# Interface mutations in a minibinder against a general stress protein

The target is the general stress protein FMN-binding split barrel domain-containing protein from Pseudomonadota.

Target sequence: MSNEADIRHRFWTELSQSPFVMIGLQGSHEHSLPMTAQLDPGANHCFWFYTTKDNRLAPGGAAMAQFAGKGHYLFACIDGTLVPETDPAVIDRYWTHEVAAWYPGGRQDPNLLMLRFDLGHAEIWRADMSLGGVFKQMFGGDVRDEMRGKHVEVSL

Starting binder: SPLTRAERRALLRERARKALAVVRNIMGVRPGSEEERRVRAELEQYLRDEFGPDNDDAIEAALAVFDE

The predicted pose of the binder on its target:
């Protein structure tokens, strides 16, 4: 049984119960935005956002999201790529009265932009989150090895 | 192959941006606050302990993300 598979399953479970993330474009000086993730139970590599063409996320590309689970038992920082979702079937799939209230022209509103966030690597924390834990996660492991030049110490 | 000096600088800066995003967006530390200045100081100490002095330029680049 893979511990990684268990953690991945826990992430999707927690996200489905409280689908709110902070998300922003990589390399941007602009602050992240709160967005509601639209989830397909059968898809475990992406989720979607309804937004507008004038939203700061509209350019798409490399992006980063942060997630805090409802009970504060799981947190994630997720790298990925935002791309336009143009398939009307996907746009229709998550369309609710609440979503519709933002678009006077309905599903055909010219300002409507649906983005798909294709997920890459995620850092996931469980239980109490500490500053030291964040630093260790971000700068330890493979990062530490790369910074130190994965050295071979040789006694001469 | 080993990372170049420029690549090490970019790596630490990228990871620092991720760390700061977590601190602000998950842990609720306000940008520009006294608490954030303390976070910056703690990060500096951590990075110098782990990577200094051979990577001081990369450490300075990483800490500069707080000024963006």
């Amino acid at each position: 049984m893979s511990n990684e598979a268990d953690i991945r399953h826990r992430f999707w479970t927690e996200l489905s119960q409280s689908p709110f993330v902070m998300i922003g474009l990589q390399g941007s000086h602009e602050h992240s935005l709160p967005m509601t993730a639209q989830l397909d139970p059968g898809a475990n590599h992406c989720f979607w956002f309804y937004t507008t063409k004038d939203n700061r996320l509209a350019p798409g590309g490399a992006a980063m999201a942060q997630f805090a689970g409802k009970g504060h038992y799981l947190f994630a920082c997720i790298d990925g790529t935002l791309v336009p979702e143009t398939d009307p079937a996907v746009i229709d799939r998550y369309w609710t009265h609440e979503v519709a209230a933002w678009y006077p022209g309905g599903r055909q509103d010219p300002n409507l932009l649906m983005l798909r966030f294709d997920l890459g690597h995620a850092e996931i924390w469980r239980a109490d989150m500490s500053l030291g834990g964040v630093f260790k996660q971000m700068f330890g492991g493979d990062v530490r090895d790369e910074m130190r030049g994965k050295h071979v110490e040789v006694s001469l | 192959s080993p990372l170049t000096r420029a690549e090490r600088r970019a790596l630490l800066r990228e990871r620092a941006r991720k760390a700061l995003a977590v601190v602000r967006n998950i842990m609720g530390v306000r940008p520009g606050s006294e608490e954030e200045r303390r976070v910056r100081a703690e990060l500096e100490q951590y990075l110098r302990d782990e990577f200094g002095p051979d990577n001081d330029d990369a450490i300075e680049a990483a800490l500069a993300v707080f000024d963006e």

All structures and binding effects described here are computed, not measured.

## Binder helices 1 and 2 around target Met138 and Phe139

Step 1, Ala16Ile, has a predicted effect that is unfavorable for binding. Ala16, on binder helix 1, only grazes target Phe139, and with isoleucine there the model finds no reliable bound arrangement. A larger, β-branched side chain may fit this helical site poorly. The starting design remains the incumbent.

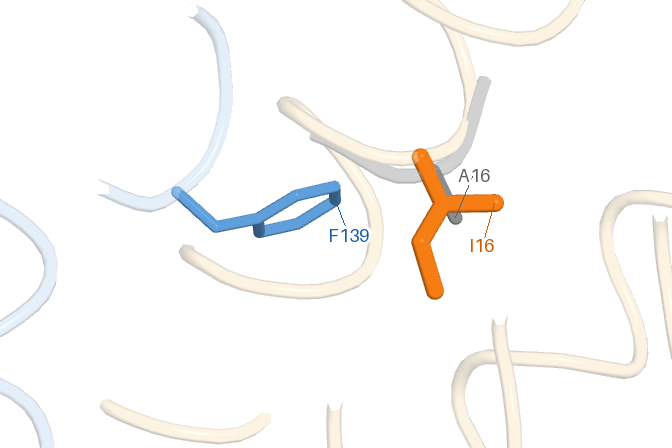
Ala16Ile beside target Phe139, with the old side chain in gray, the new one in orange and the target in blue. Only one of the repeated predictions is pictured each time, with dashes for its possible hydrogen bonds; some don't hold up in repeat predictions, and the text doesn't count them.

In step 2, Lys18Trp in the binder is expected to lower affinity for the target. Lys18 lies against target Met64 and Met138 and forms a salt bridge with target Asp79. Tryptophan keeps only the Met138 contact. New contacts nearby on helix 1 apparently do not make up for the lost charge pair, and the mutation is dropped.

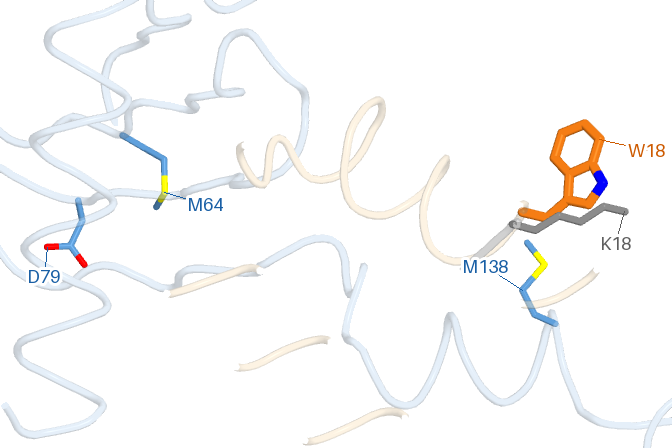
Lys18Trp with target Met64, Asp79 and Met138.

Per the model, binding after Val23Leu + Leu43Ile + Glu50Leu in step 3 moves sharply downward relative to the incumbent. Beforehand, Val23 brushes target Leu131, while on helix 2 Leu43 rests on target Phe135 and Phe139 and Glu50 pairs with target Arg144 and Arg148. The variant cannot be placed with confidence and is discarded. Losing the salt bridges is a plausible cause, but no mutation is isolated.

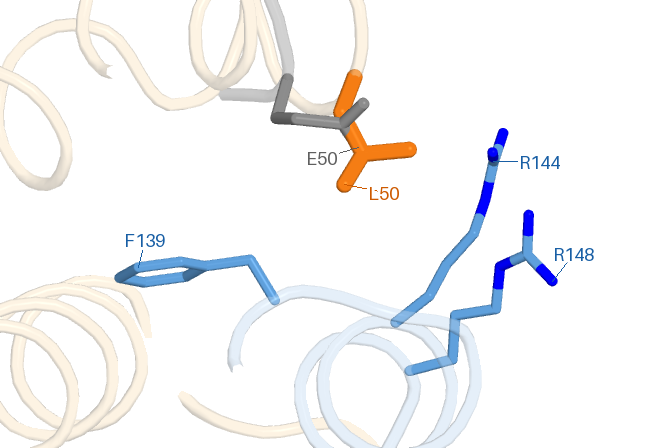
Glu50Leu with target Phe139, Arg144 and Arg148.

The predicted effect of Arg15Lys + Ala19Phe in step 4, judged against the incumbent, is an improvement in binding. Lys15 preserves arginine's salt bridge to target Glu123, its hydrogen bond to the backbone of target Met138 and its nonpolar contacts. Ala19 reaches only target Met138, whereas phenylalanine also meets target Trp125, Leu131, Val134 and Phe135. Fuller coverage of this hydrophobic patch may help, though either mutation could be responsible. Both are carried forward.

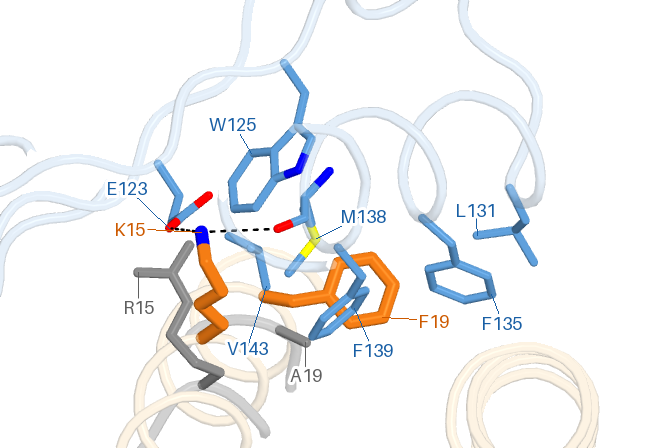
Arg15Lys + Ala19Phe with target Glu123, Trp125, Leu131, Phe135, Met138, Phe139 and Val143.

Step 5, Phe19Pro + Ile26Gln, is predicted to be strongly unfavorable for binding. It removes the ring from that patch and puts a polar amide where Ile26 lies against target Gln66, Phe67 and Phe75. No credible complex emerges. Proline may also distort helix 1, since it lacks a backbone amide hydrogen. Neither mutation is kept.

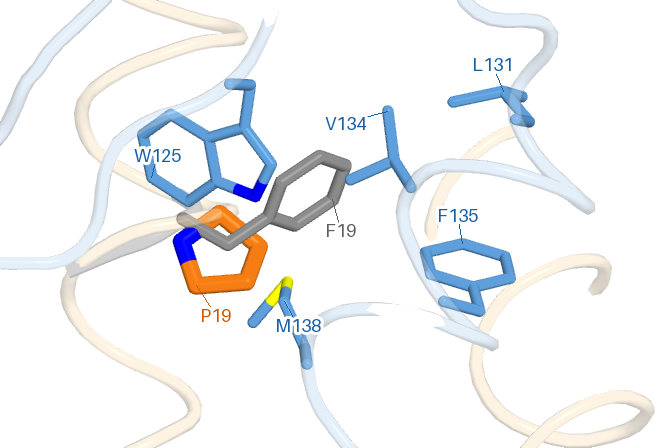
Phe19Pro laid onto the earlier design's pose, with target Trp125, Leu131, Val134, Phe135 and Met138.

In step 6, Leu47Ala in the binder is expected to lower affinity greatly. Leu47, on helix 2, sits against target Phe139, and the alanine variant has no dependable docked position. A methyl group is probably too short to cover the ring, and may also leave a gap between the binder's helices. Leu47 stays.

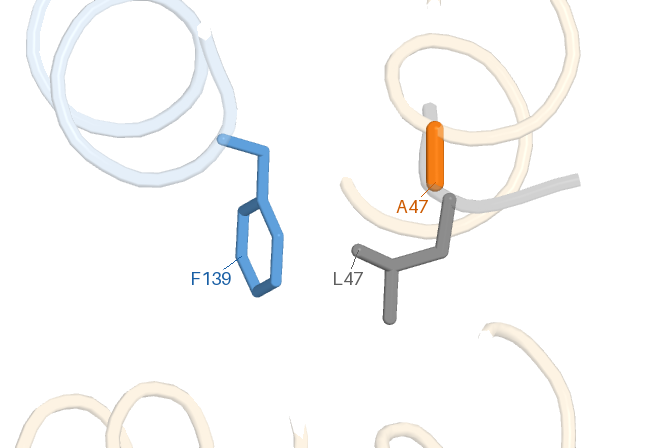
Leu47Ala beside target Phe139.

## Charged and nonpolar positions along binder helix 1

Modelled binding after Glu14Asn + Lys15Arg + Ala58Phe in step 7 moves downward. Asn14 removes a negative charge near target Asp79 but makes no lasting contact, and Phe58 on helix 3 loses alanine's faint touch on target Met147. Arg15 keeps the polar links to target Glu123 and Met138 but no longer packs against Met138 or target Val143. Binder Leu12 and Asn55 also lose interactions with target Met147. The cause cannot be assigned to one mutation, and the incumbent stands.

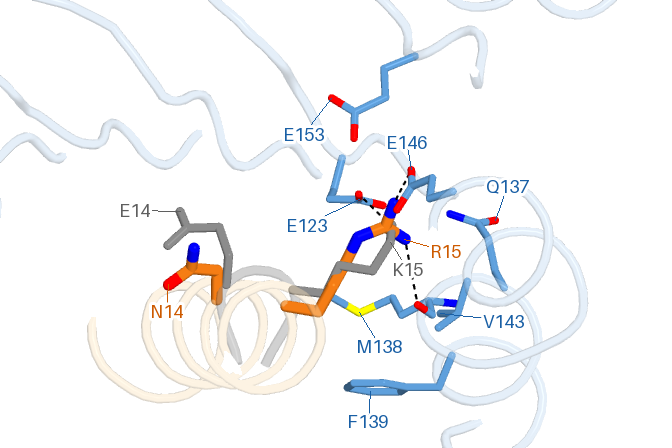
Lys15Arg + Glu14Asn with target residues including Glu123, Met138, Phe139 and Val143.

The computed effect of Arg17Glu + Lys18Met + Tyr46Met in step 8 is a large reduction in binding. Glu17 gives up arginine's hydrogen bond to target Gln26, and Met18 retains nonpolar contacts but cannot pair with target Asp79. On helix 2, Met46 holds target Phe135 while losing tyrosine's contacts with target Lys136 and Phe139. Less positive charge near Asp79 and less aromatic surface may both contribute. The set is rejected.

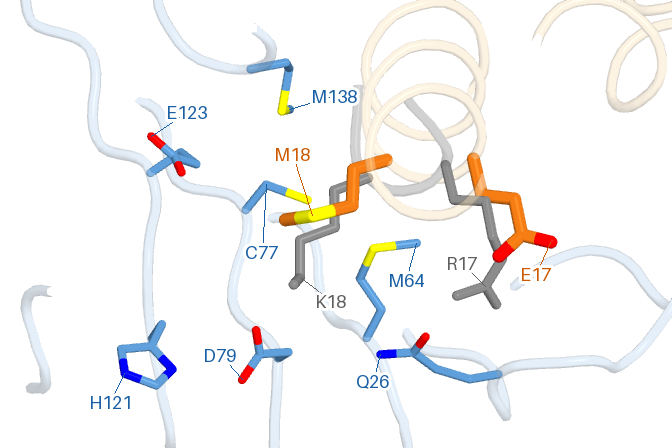
Lys18Met + Arg17Glu with target residues including Gln26, Met64, Cys77, Asp79 and Met138.

Step 9, Leu12Asp, has a predicted effect that is highly unfavorable for binding. Leu12 nestles against target Phe139 and Met147, and with aspartate the model cannot settle on a complex. Burying a carboxylate against these nonpolar side chains would cost it its water without supplying a partner, which likely explains the result. Leu12 is retained.

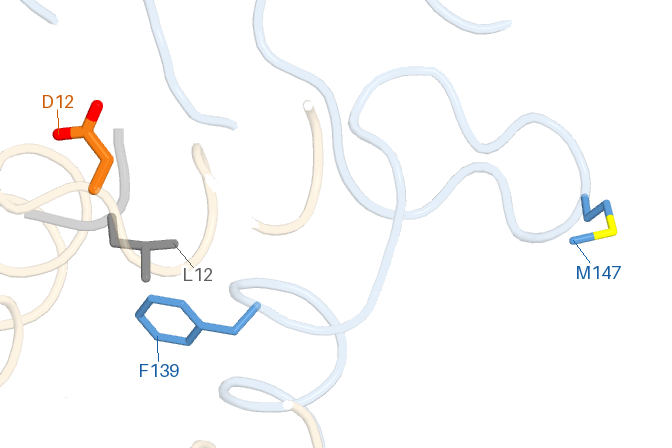
Leu12Asp with target Phe139 and Met147.

In step 10, Phe19Leu in the binder is expected to raise affinity for the target. Of phenylalanine's partners, leucine keeps only target Met138 in this structure, while binder Glu42 gains contact with target Phe135. The contacts do not readily explain the gain; the smaller, helix-favoring leucine may simply seat more easily. This variant becomes the incumbent.

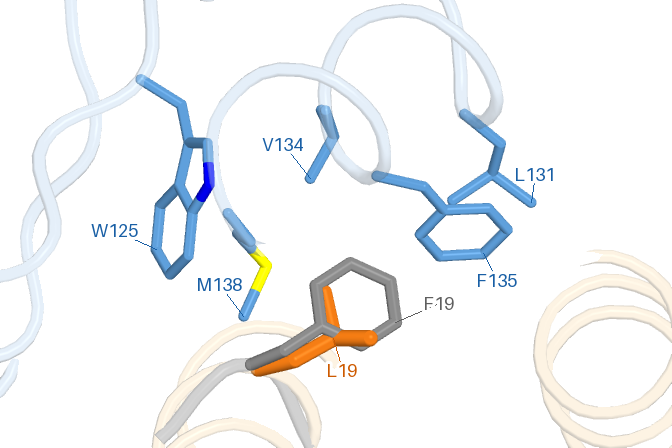
Phe19Leu with target Trp125, Leu131, Val134, Phe135 and Met138.

Per the model, binding after Ile26Gln in step 11 falls far below that of the incumbent. Glutamine leaves isoleucine's site on target Gln66, Phe67 and Phe75 and only skims target Glu14 and Tyr73. The binder shifts, and its Lys15 loses hold of target Glu123 and Met138. This suggests that nonpolar packing at position 26 keeps the whole helix in register. Ile26 stays.

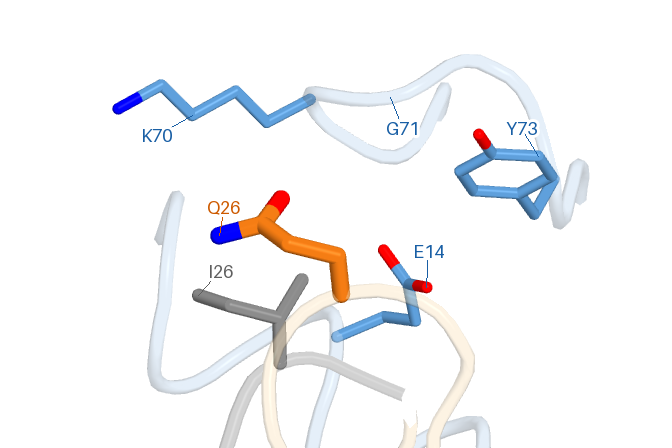
Ile26Gln, with the old binder laid onto the new pose, near target Glu14, Lys70, Gly71 and Tyr73.

The predicted effect of Leu12Ile + Lys18Glu in step 12 is a steep reduction in binding. Ile12 keeps target Phe139 but loses target Met147. Glu18 leaves target Cys77, Asp79 and Glu123 for target Met138, and the binder again moves, breaking the polar links of its Lys15. Repulsion from the target's acidic residues is a likely contributor, though it is not tested alone. Both mutations are dropped.

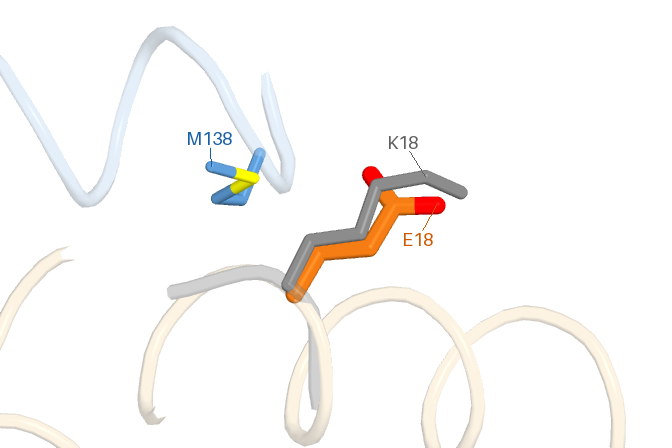
Lys18Glu beside target Met138, with the old binder laid onto the new pose.

## Binder helix 2, the loops and position 18

Step 13, Phe51Leu + Asn55Phe, is computed to be unfavorable for binding. Phe51 spans target Phe139, Arg144 and Met147, whereas leucine scarcely reaches Arg144. In the following loop, Phe55 still meets target Met147 but lacks asparagine's hydrogen bond to its backbone. The salt bridge from binder Glu50 to target Arg148 also disappears, suggesting that this end of the interface loosens. The incumbent is unchanged.

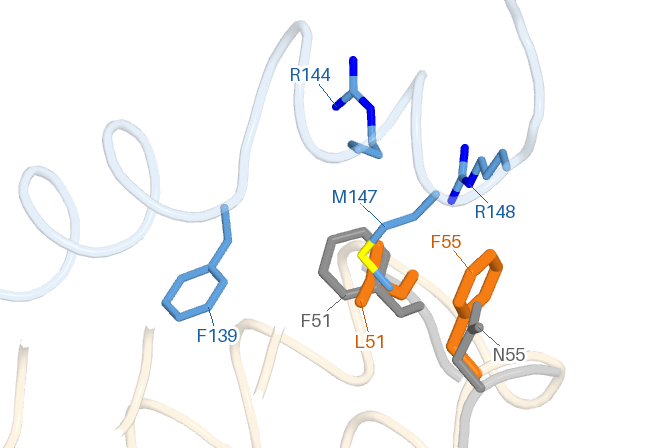
Phe51Leu + Asn55Phe with target Phe139, Arg144, Met147 and Arg148.

In step 14, Glu42Leu in the binder is expected to lower affinity. Both side chains lie against target Leu131 and Phe135, so the contacts offer no explanation. A nonpolar neighborhood does not guarantee that a nonpolar replacement helps, and Glu42 is kept.

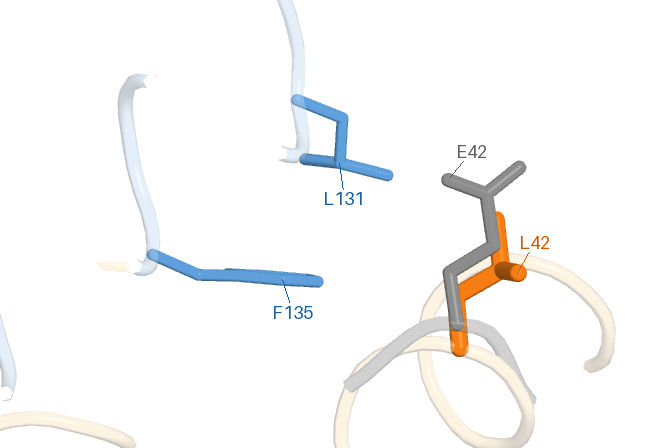
Glu42Leu with target Leu131 and Phe135.

Per the model, binding after Leu3Val + Lys18Arg + Leu43Met in step 15 moves upward. Val3, in the N-terminal loop, largely withdraws from target Glu146. Arg18 keeps the salt bridge to target Asp79 and the contact with target Cys77, while Met43 retains target Phe135 but not target Phe139. Binder Leu19 gains target Val134, and binder Leu11 exchanges target Met147 for target Val143. Subtle repacking may underlie the gain, with no single mutation isolated. All three enter the incumbent.

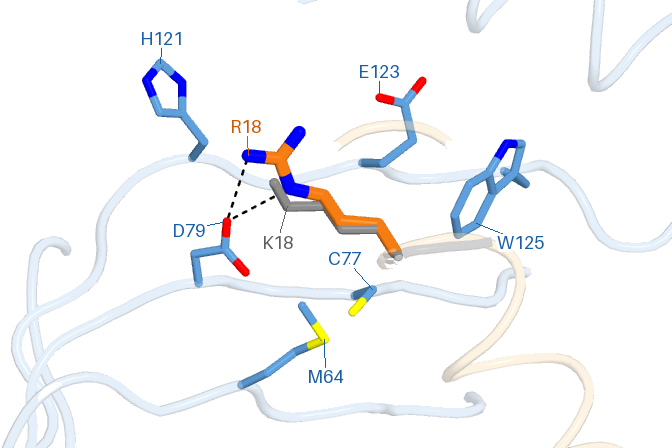
Lys18Arg with target Met64, Cys77, Asp79, His121, Glu123 and Trp125.

## The target-facing sides of binder helices 1 and 2

The modelled effect of Leu19Glu + Ile26Leu + Met43Leu in step 16 is a large reduction in binding. In the incumbent, Leu19 lies among target Trp125, Val134, Phe135 and Met138, Ile26 meets target Gln66, Phe67 and Phe75, and Met43 touches target Phe135. The variant yields no trustworthy complex and is set aside. A charge in the hydrophobic patch at position 19 seems the likeliest cause, although the other changes may contribute.

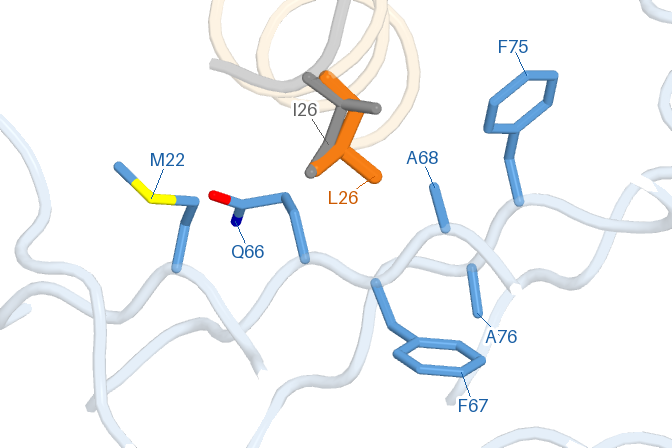
Ile26Leu laid onto the earlier design's pose, with target residues including Gln66, Phe67 and Phe75.

Step 17, Leu19Ser + Asn25Ile, is predicted to be very unfavorable for binding. The small, polar Ser19 makes only glancing contact with the patch that leucine fills. Ile25 cannot reproduce asparagine's hydrogen bonds to target Ser32 and Gln66 and finds no stable partner. Each site appears to receive mismatched chemistry, though their shares of the loss are unknown. Neither mutation is kept.

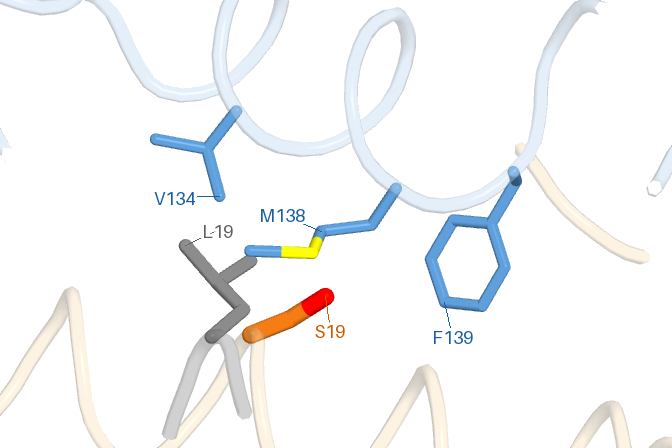
Leu19Ser, with the old binder laid onto the new pose, near target Val134, Met138 and Phe139.

In step 18, Lys15Leu in the binder is expected to lower affinity sharply. Leucine still rests on target Met138 and Phe139 and adds target Val143, but it forfeits the salt bridge to target Glu123 and the hydrogen bond to the Met138 backbone. Because the packing survives, the charged tip appears to be what matters here. Lys15 remains.

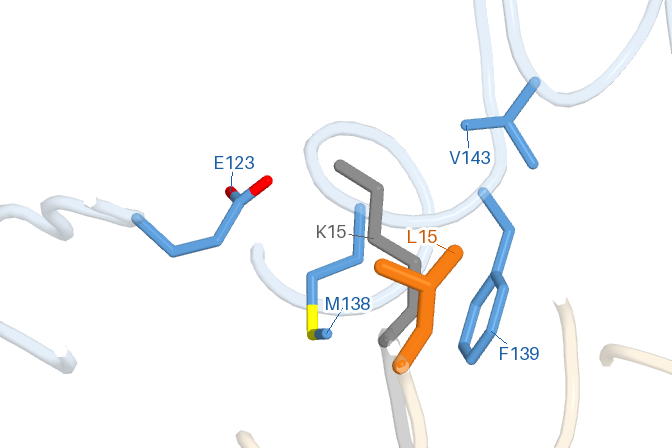
Lys15Leu with target Glu123, Met138, Phe139 and Val143.

Predicted binding after Tyr46Leu + Glu50Tyr in step 19 moves steeply downward. In the incumbent, Tyr46 covers target Phe135, Lys136 and Phe139, and Glu50 holds target Arg148 through a salt bridge and a backbone hydrogen bond. The variant has no well-defined bound position, perhaps because it loses both the ring at 46 and the charge at 50. It is not carried forward.

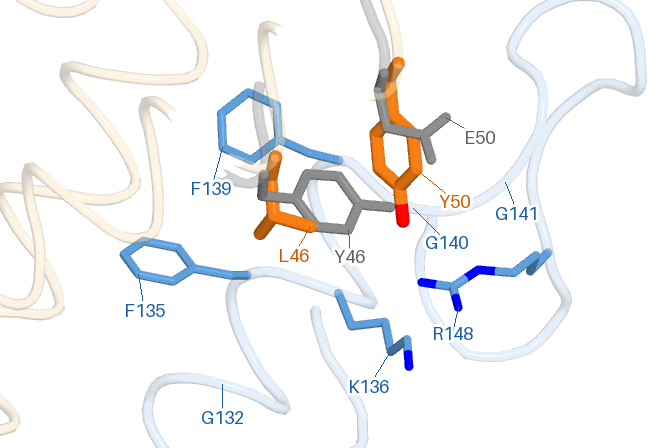
Glu50Tyr + Tyr46Leu with target residues including Phe135, Lys136, Phe139 and Arg148.

## The whole interface

The best design is the incumbent from step 15, which is predicted to bind far better than the start and has a confidently modelled interface. It differs from the start by Leu3Val + Arg15Lys + Lys18Arg + Ala19Leu + Leu43Met.

Final binder: SPVTRAERRALLREKARRLLAVVRNIMGVRPGSEEERRVRAEMEQYLRDEFGPDNDDAIEAALAVFDE

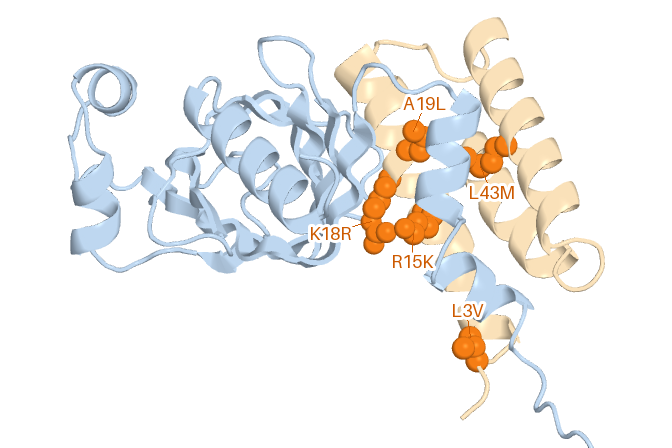
The final complex, with the target in pale blue, the binder in pale orange and the side chains that differ from the start as orange spheres.

The predictions favor a binder that covers target Phe135, Met138, Phe139 and Met147 with well-fitted nonpolar side chains. Single mutations support leucine at binder positions 12, 19 and 47, along with isoleucine at 26 against target Phe67 and Phe75. The case for aromatic Tyr46 and Phe51 rests on combined mutations. Fit seems to count for more than bulk, since leucine is preferred to phenylalanine at 19 and alanine to isoleucine at 16.

Around this core, the predictions favor positive side chains at binder positions 15 and 18, facing target Glu123 and Asp79; the best design uses lysine and arginine, respectively. Combined mutations also suggest keeping binder Glu50 opposite target Arg148, and the hydrogen-bonding asparagines at 25 and 55. They disfavor polar or charged residues in the nonpolar core, a shortened side chain at 47, probably proline within helix 1, and hydrophobic replacements for the charged residues at 15, 18 and 42.